User: How can a binder satisfy a site that combines an exposed strand edge, whose backbone needs hydrogen-bond partners, with a neighbouring patch of greasy and polar groups? The target is a FAS1-like dehydratase domain-containing protein from the Nitrospinae/Tectomicrobia group.

Target sequence: MPLDPAVLKREFPEFELRVERGKIREYALVLGLQDPVHTDPEAARAAGYPDVVAPPTFVRQFWHENPDNDPMPHLGYDPKRRLHGEQEFEYLKPLVAGMVLRGRNAIVFHEEKAGKRGGKMTFVVIETRFADEKGELVQVARRTLIETAAPPKVEG

Starting minibinder, 79 residues: GKFNFTFKLPEGDFSIEIDVDDLYDEEAVLRVAKKVRKRMLKKNKSPKKQDYVLTFVFVYVATVLGSVEKAEAFMRSQQ

Structure prediction before any mutation:
């Protein structure tokens, strides 16, 4: 399905992310991370951080929290034809418990092209920028989403 | 098809790329996740890189299955 031009031009609202020690610890434990900088404030301070450090991809948890903030539910992609491409996480500053970030999602790239198996494929890149209270970028995330012309075969 | 993650860090980039079938069957996704986890943990011995591998596997499952809960259950089952 072609993307709605209105969605491509839509500005998505800024959202707040509060970096909570407890959420960092829970994420680290779920992932099975061993580095104590993610769970133990004293270990984090010994490593030169003011508090526990969020593991990589921690900010991903906040992309979908409010559907009004996230372009992905508005793309109109058929779930059976949705593929995920490249994901990129750019780390500019350490993310530490106690920080407050402002996040914003944007569609930064869109392309429709002929699929290898026929039909039309659609590519979208969603960029999420997280800035601190001073307005300085802390992390940037990029998601490539693909809609194919035909659904994958469902019988296994 | 390919599933690729890049962690762009001040000290350099760390990328993980896997070839995946276009199948969206949960069982197949989890089999791939288990294989990739085992292979990449063996390949990447430093504690920091092992943490990146574990993070990648979680995000792969959560993203492809569209379920944080299923990804959490999978990660716990591998511990």
């Amino acid at each position: 399905m072609p993307l709605d031009p209105a969605v491509l031009k839509r500005e998505f609202p800024e959202f707040e992310l509060r970096v909570e020690r407890g959420k960092i610890r829970e994420y680290a434990l779920v992932l099975g991370l061993q580095d104590p900088v993610h769970t133990d404030p004293e270990a984090a301070r010994a490593a030169g951080y003011p508090d526990v450090v969020a593991p990589p991809t921690f900010v991903r948890q906040f992309w979908h929290e409010n559907p009004d903030n996230d372009p992905m539910p508005h793309l109109g992609y058929d779930p059976k034809r949705r593929l995920h491409g490249e994901q990129e996480f750019e780390y500019l500053k350490p993310l530490v418990a106690g920080m407050v970030l402002r996040g914003r999602n944007a569609i930064v790239f869109h392309e429709e092209k002929a699929g290898k198996r026929g039909g039309k494929m659609t590519f979208v890149v969603i960029e999420t920028r997280f800035a601190d209270e001073k307005g300085e970028l802390v992390q940037v995330a990029r998601r490539t989403l693909i809609e194919t012309a035909a659904p994958p075969k469902v019988e296994g | 098809g390919k599933f690729n993650f890049t962690f762009k860090l001040p000290e350099g980039d760390f990328s993980i790329e896997i070839d995946v079938d276009d199948l969206y069957d949960e069982e197949a996704v989890l089999r791939v996740a288990k294989k990739v986890r085992k292979r990449m943990l063996k390949k990447n011995k430093s504690p920091k890189k092992q943490d990146y591998v574990l993070t990648f596997v979680f995000v792969y499952v959560a993203t492809v299955l569209g379920s944080v809960e299923k990804a959490e259950a999978f990660m716990r089952s591998q511990q």

Advisor: All structures and outcomes here are computed predictions, with no binding measurements behind them. The binder's first strand pairs with target Gln87, Phe89 and Tyr91, while its second and third helices cover the patch around target Val30, Leu31 and Thr57.

User: The first round is A62Q. How does it fare against the start?

Advisor: It is predicted to fare about equally. In the binder's second helix, Ala62 only grazes target Arg60, whereas Gln62 hydrogen-bonds to it. Binder Tyr24 loses touch with target Leu83, perhaps offsetting that bond. Alanine stays.

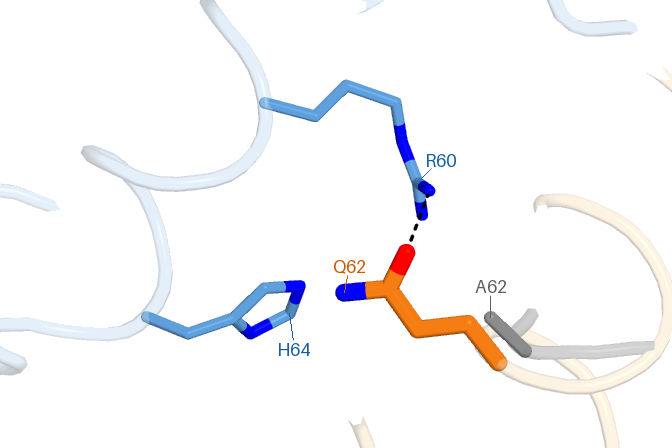
A62Q near target Arg60 and His64, with the old side chain gray, the new one orange and target residues blue. Only one of the repeated predictions is pictured each time, with dashes for its possible hydrogen bonds; some don't hold up in repeat predictions, and the text doesn't count them.

User: Would D51N bind better or worse?

Advisor: Neither; predicted binding is about the same. The second-helix edit removes a negative charge near target Asp35 and adds a hydrogen bond to target His38. However, binder Thr63 loses its bond to target Gln87. Aspartate stays.

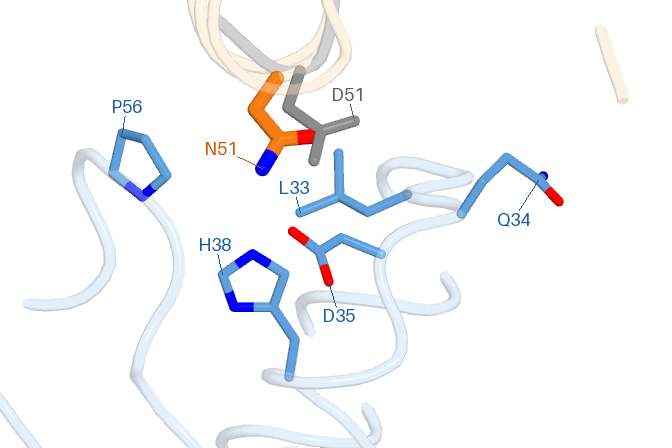
D51N beside target Leu33, Asp35, His38 and Pro56.

User: True or false: T6V costs some binding.

Advisor: False; binding is predicted to hold. Valine keeps the strand's backbone bonds to target Gln87 and Phe89 and also touches Glu88, without evident benefit. Threonine stays.

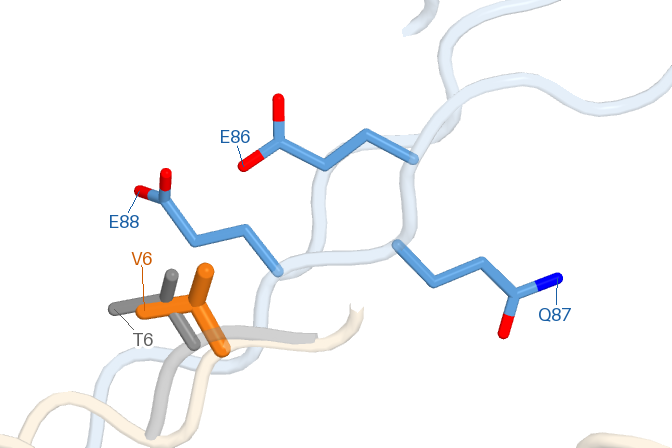
T6V beside target Glu86, Gln87 and Glu88.

User: How does N4K affect the bound state?

Advisor: The modelled bound state is stabilised. Like asparagine, binder Lys4 pairs its backbone with target Gln87, but it also lies against Glu86. A positive side chain may suit this acidic strand, though no salt bridge appears and other contacts shift too. N4K is carried forward.

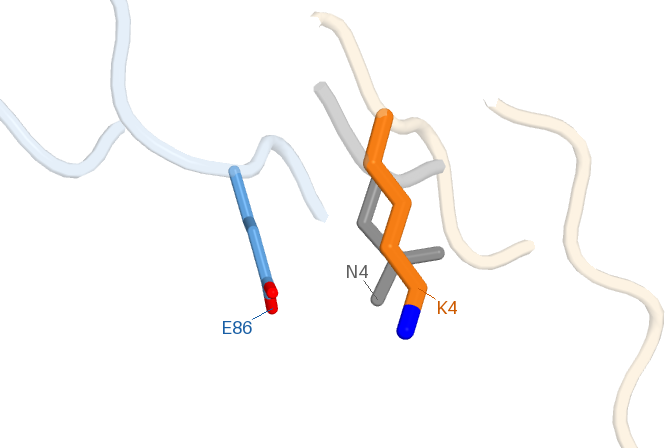
N4K beside target Glu86.

User: Is adding F5L a gain or a loss?

Advisor: A predicted gain. Either side chain at this strand position contacts target Gln87 and Phe89. With leucine, binder Lys4 gains a backbone bond to target Gly85, although binder Lys8 loses its salt bridge to target Glu88. The smaller residue may let the strands settle together more comfortably. N4K/F5L becomes the best design so far.

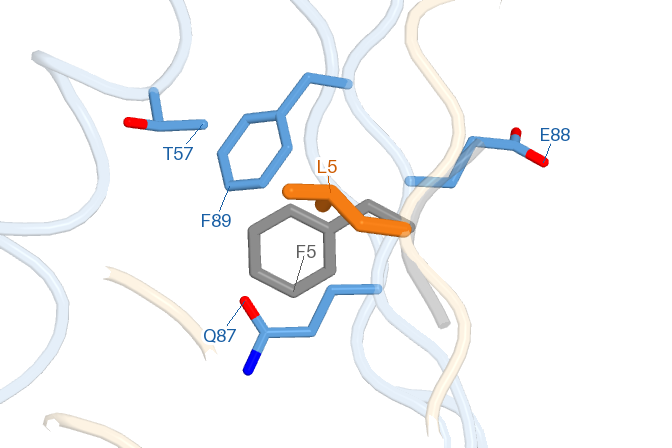
F5L among target Thr57, Gln87, Glu88 and Phe89.

User: Should L23P count as a gain-of-binding edit?

Advisor: No, it is computed to be neutral. The binder's loop gives up leucine's contact with target Glu155, and proline only brushes target Leu83. Leucine stays.

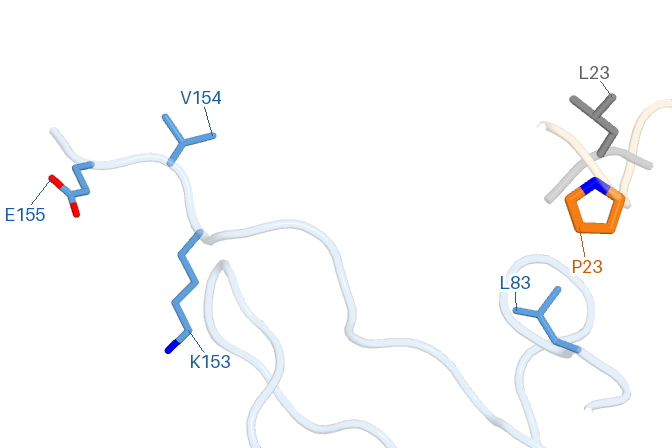
L23P near target Leu83 and Glu155.

User: How does the reversal K4N fare against the best design so far?

Advisor: About equally, by prediction. With binder Leu5 present, either residue makes backbone bonds to target Gly85 and Gln87, and lysine no longer rests against Glu86. Its earlier advantage may therefore depend on its neighbours. Lysine stays.

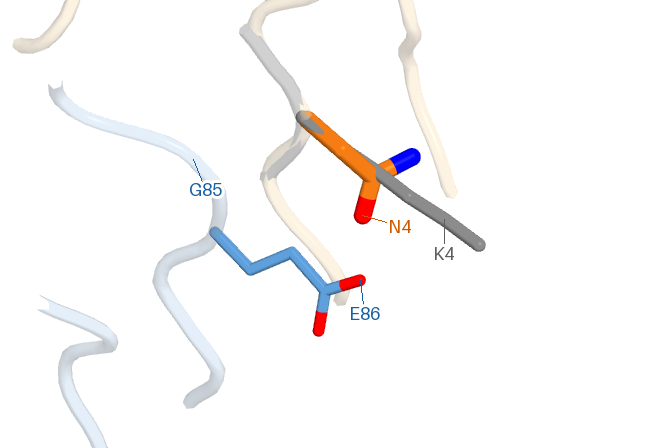
K4N beside target Gly85 and Glu86.

User: Would K8F bind better or worse?

Advisor: About the same is expected. Phenylalanine, like lysine, lies against target Glu88 and Glu90 and keeps the backbone bonds to Phe89 and Tyr91. Charge seems dispensable at this strand position, but the edit is not kept.

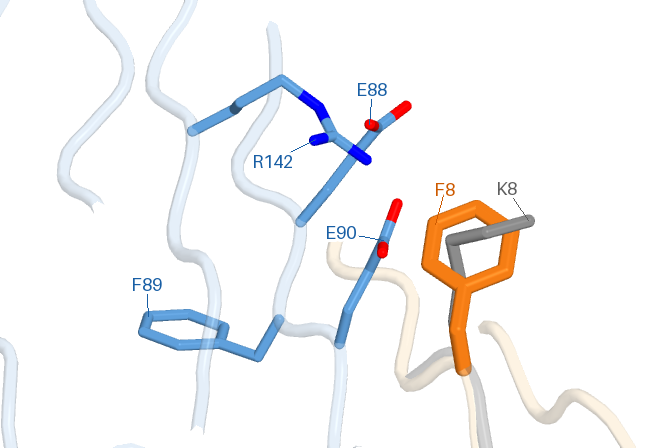
K8F near target Glu88, Glu90 and Arg142.

User: True or false: L23V weakens binding.

Advisor: False; predicted binding is retained. The shorter loop residue loses target Glu155 and finds no steady partner, suggesting that this contact matters little. Leucine stays.

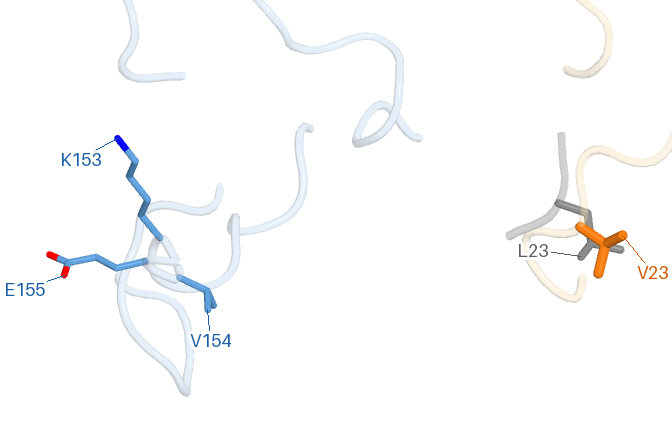
L23V near target Lys153, Val154 and Glu155.

User: What does K38E do to the bound state?

Advisor: The computed bound state is unaltered. Neither residue at this position in the binder's first helix steadily touches the target, which probably explains why reversing the charge does so little. Lysine stays.

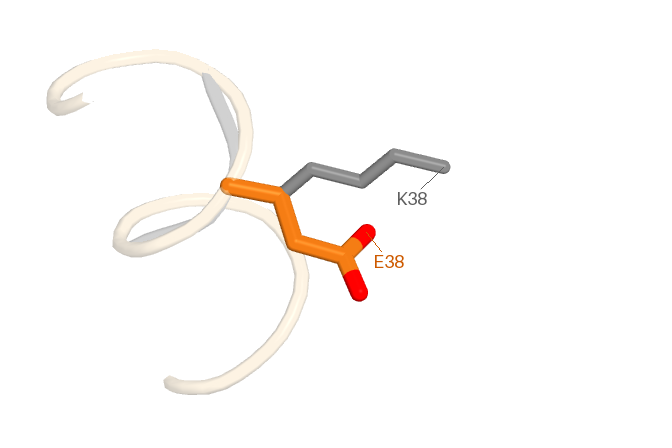
K38E, with no target residue close enough to draw.

User: Is T6N a gain or a loss?

Advisor: Seemingly a wash, as modelled. Asparagine preserves this position's strand pairing and adds a hydrogen bond to target Glu86, while binder Lys4 loses its backbone bond to target Gly85. The changes may cancel, and threonine stays.

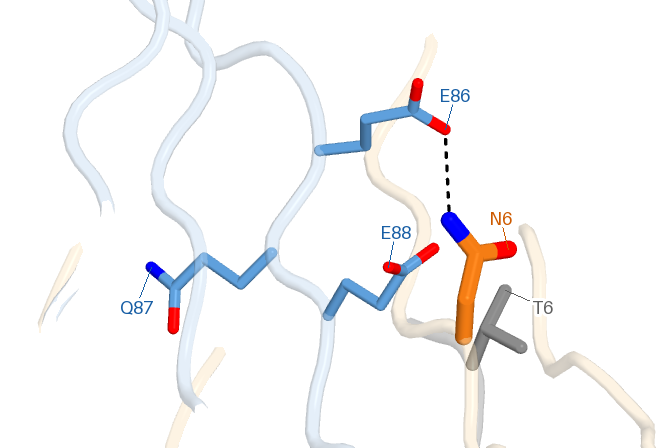
T6N beside target Glu86, Gln87 and Glu88.

User: Does K8M qualify as a gain of binding?

Advisor: No, predicted binding is unchanged. Methionine keeps lysine's backbone bonds and its contacts with target Glu88 and Glu90. As with phenylalanine, the pairing seems to matter more than the charge. Lysine stays.

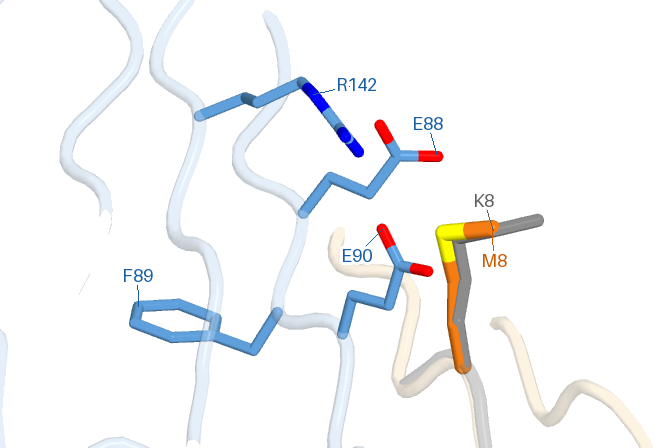
K8M near target Glu88, Glu90 and Arg142.

User: How does Y24F fare in this round?

Advisor: It is predicted to fare about equally. Without its hydroxyl, this loop residue loses a hydrogen bond to the backbone of target Arg82, along with contact to Pro152. Neither seems essential, though tyrosine stays.

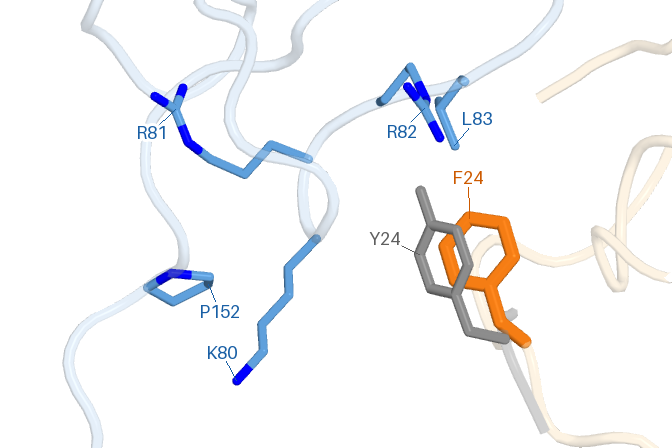
Y24F near target Arg82, Leu83 and Pro152.

User: Would L23H bind better or worse?

Advisor: Neither, according to the prediction. Histidine drops the contact with target Glu155 and makes no lasting replacement, so this loop position appears to tolerate polar residues too. Leucine stays.

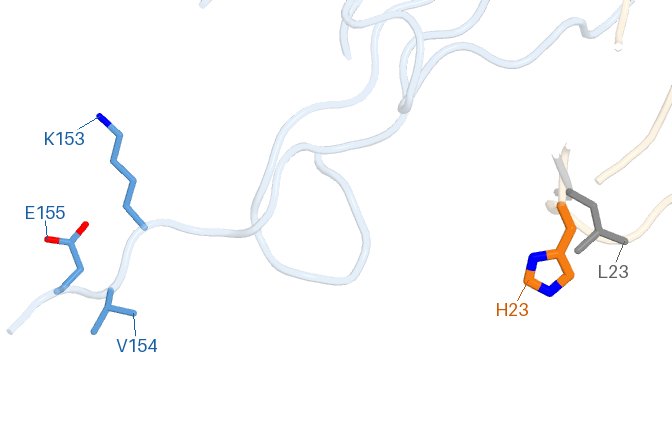
L23H near target Lys153, Val154 and Glu155.

User: True or false: V68I sacrifices some binding.

Advisor: False; modelled binding is retained. From the binder's third helix, valine and the larger isoleucine alike only skim target Arg60. A few contacts elsewhere disappear without apparent cost. Valine stays.

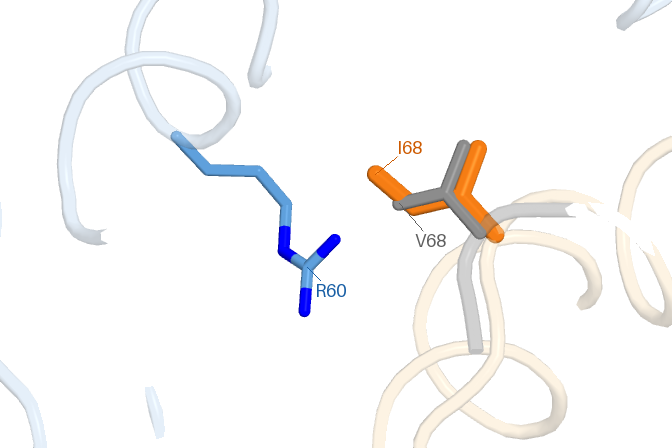
V68I near target Arg60.

User: How would you characterise the impact of T55Q on the bound state?

Advisor: It is predicted to be stabilised. In the binder's second helix, Thr55 rests against target Leu31, Pro56 and Thr57. Glutamine gives up Pro56, keeps the others, and hydrogen-bonds to the backbone and side chain of target Thr57. Its longer reach plausibly brings an amide to polar groups within this greasy patch. Binder Lys8 also regains its salt bridge to target Glu88. T55Q is carried forward.

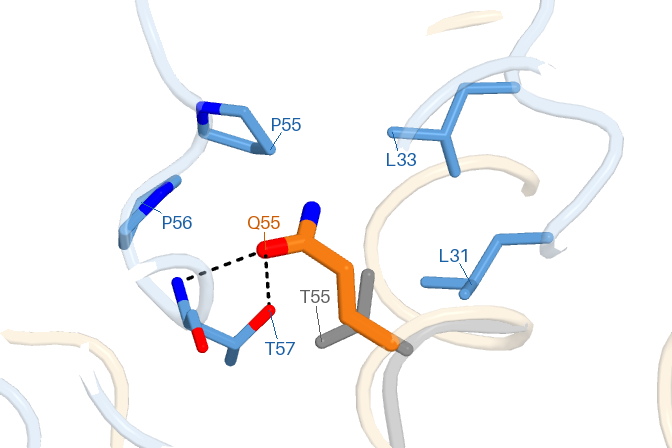
T55Q among target Leu31, Pro56 and Thr57.

User: Is F58N a gain or a loss?

Advisor: Seemingly neither, in the prediction. Binder Phe58, on the second helix, contacts target Tyr27, Leu31 and Gln61. Asparagine still touches Leu31 and hydrogen-bonds to Tyr27, which may compensate for the missing ring. Phenylalanine stays.

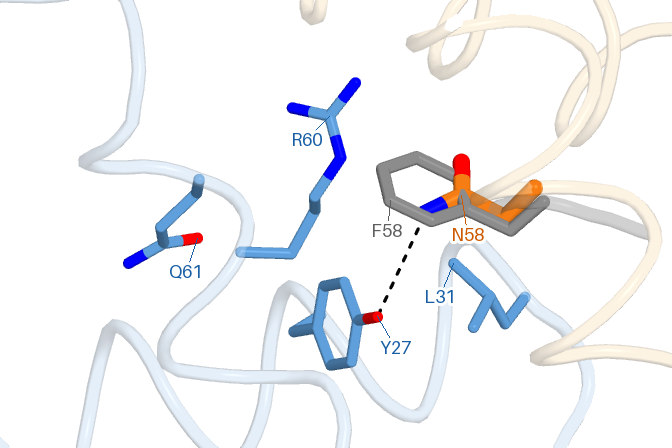
F58N among target Tyr27, Leu31, Arg60 and Gln61.

User: Should L54T be considered a gain of binding?

Advisor: No, it is predicted to be neutral. On the same helix, leucine sits against target Gly32 and Leu33, whereas threonine scarcely reaches Leu31 and Leu33. The contacts do not explain why the looser fit is tolerated. Leucine stays.

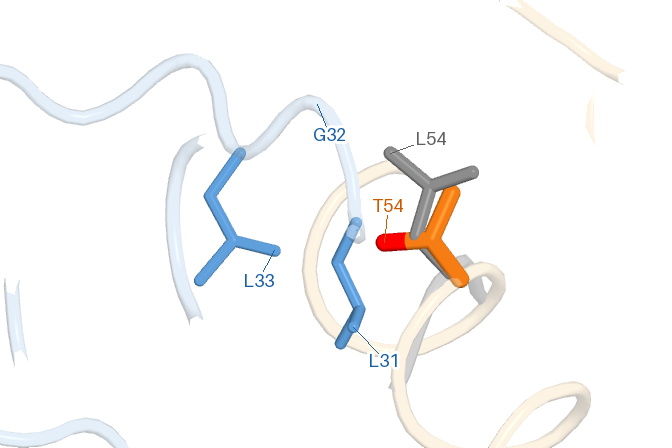
L54T beside target Leu31, Gly32 and Leu33.

User: Which design is best overall?

Advisor: N4K/F5L/T55Q, which is predicted to be far better than the start and has a confidently modelled interface.

Its sequence: GKFKLTFKLPEGDFSIEIDVDDLYDEEAVLRVAKKVRKRMLKKNKSPKKQDYVLQFVFVYVATVLGSVEKAEAFMRSQQ

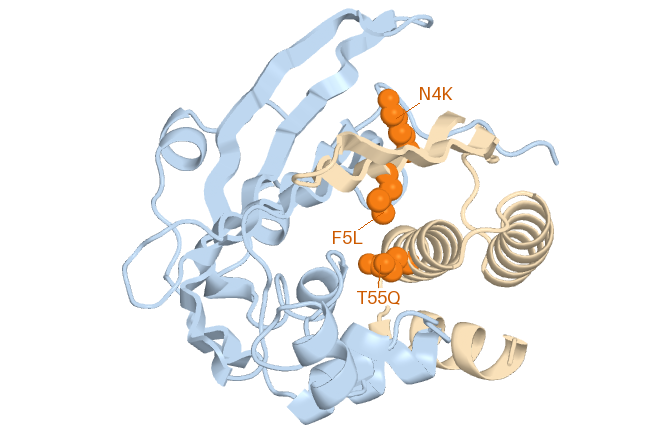
The whole final complex, with the target pale blue, the binder pale orange and the N4K/F5L/T55Q side chains as orange spheres.

User: What does this target want from a binder?

Advisor: The predictions favor a strand whose positions 4, 6 and 8 pair through the backbone with target Gln87, Phe89 and Tyr91. Side chains there can vary, and lysine at 4 beats asparagine only before F5L. Leucine is preferred to phenylalanine at binder position 5, against target Phe89, while binder Phe7 and Leu9 supply further nonpolar contact.

On the second helix, they favor glutamine at 55, long and polar enough to bond with target Thr57. Binder position 58 accepts either a ring or an amide against target Tyr27. Binder Val59 and Met75 add greasy contact, Thr63 bonds to target Arg60 and Gln87, and binder Arg76 forms a salt bridge with target Glu26, though no round tests these residues.

The predictions argue against keeping the bulky ring at 5 or the short threonine at 55, and show no reward for the edits tried at binder positions 23, 24, 38 and 68. Avoid assuming that any added hydrogen bond helps: those from A62Q, D51N and T6N come with losses elsewhere and leave predicted binding about the same.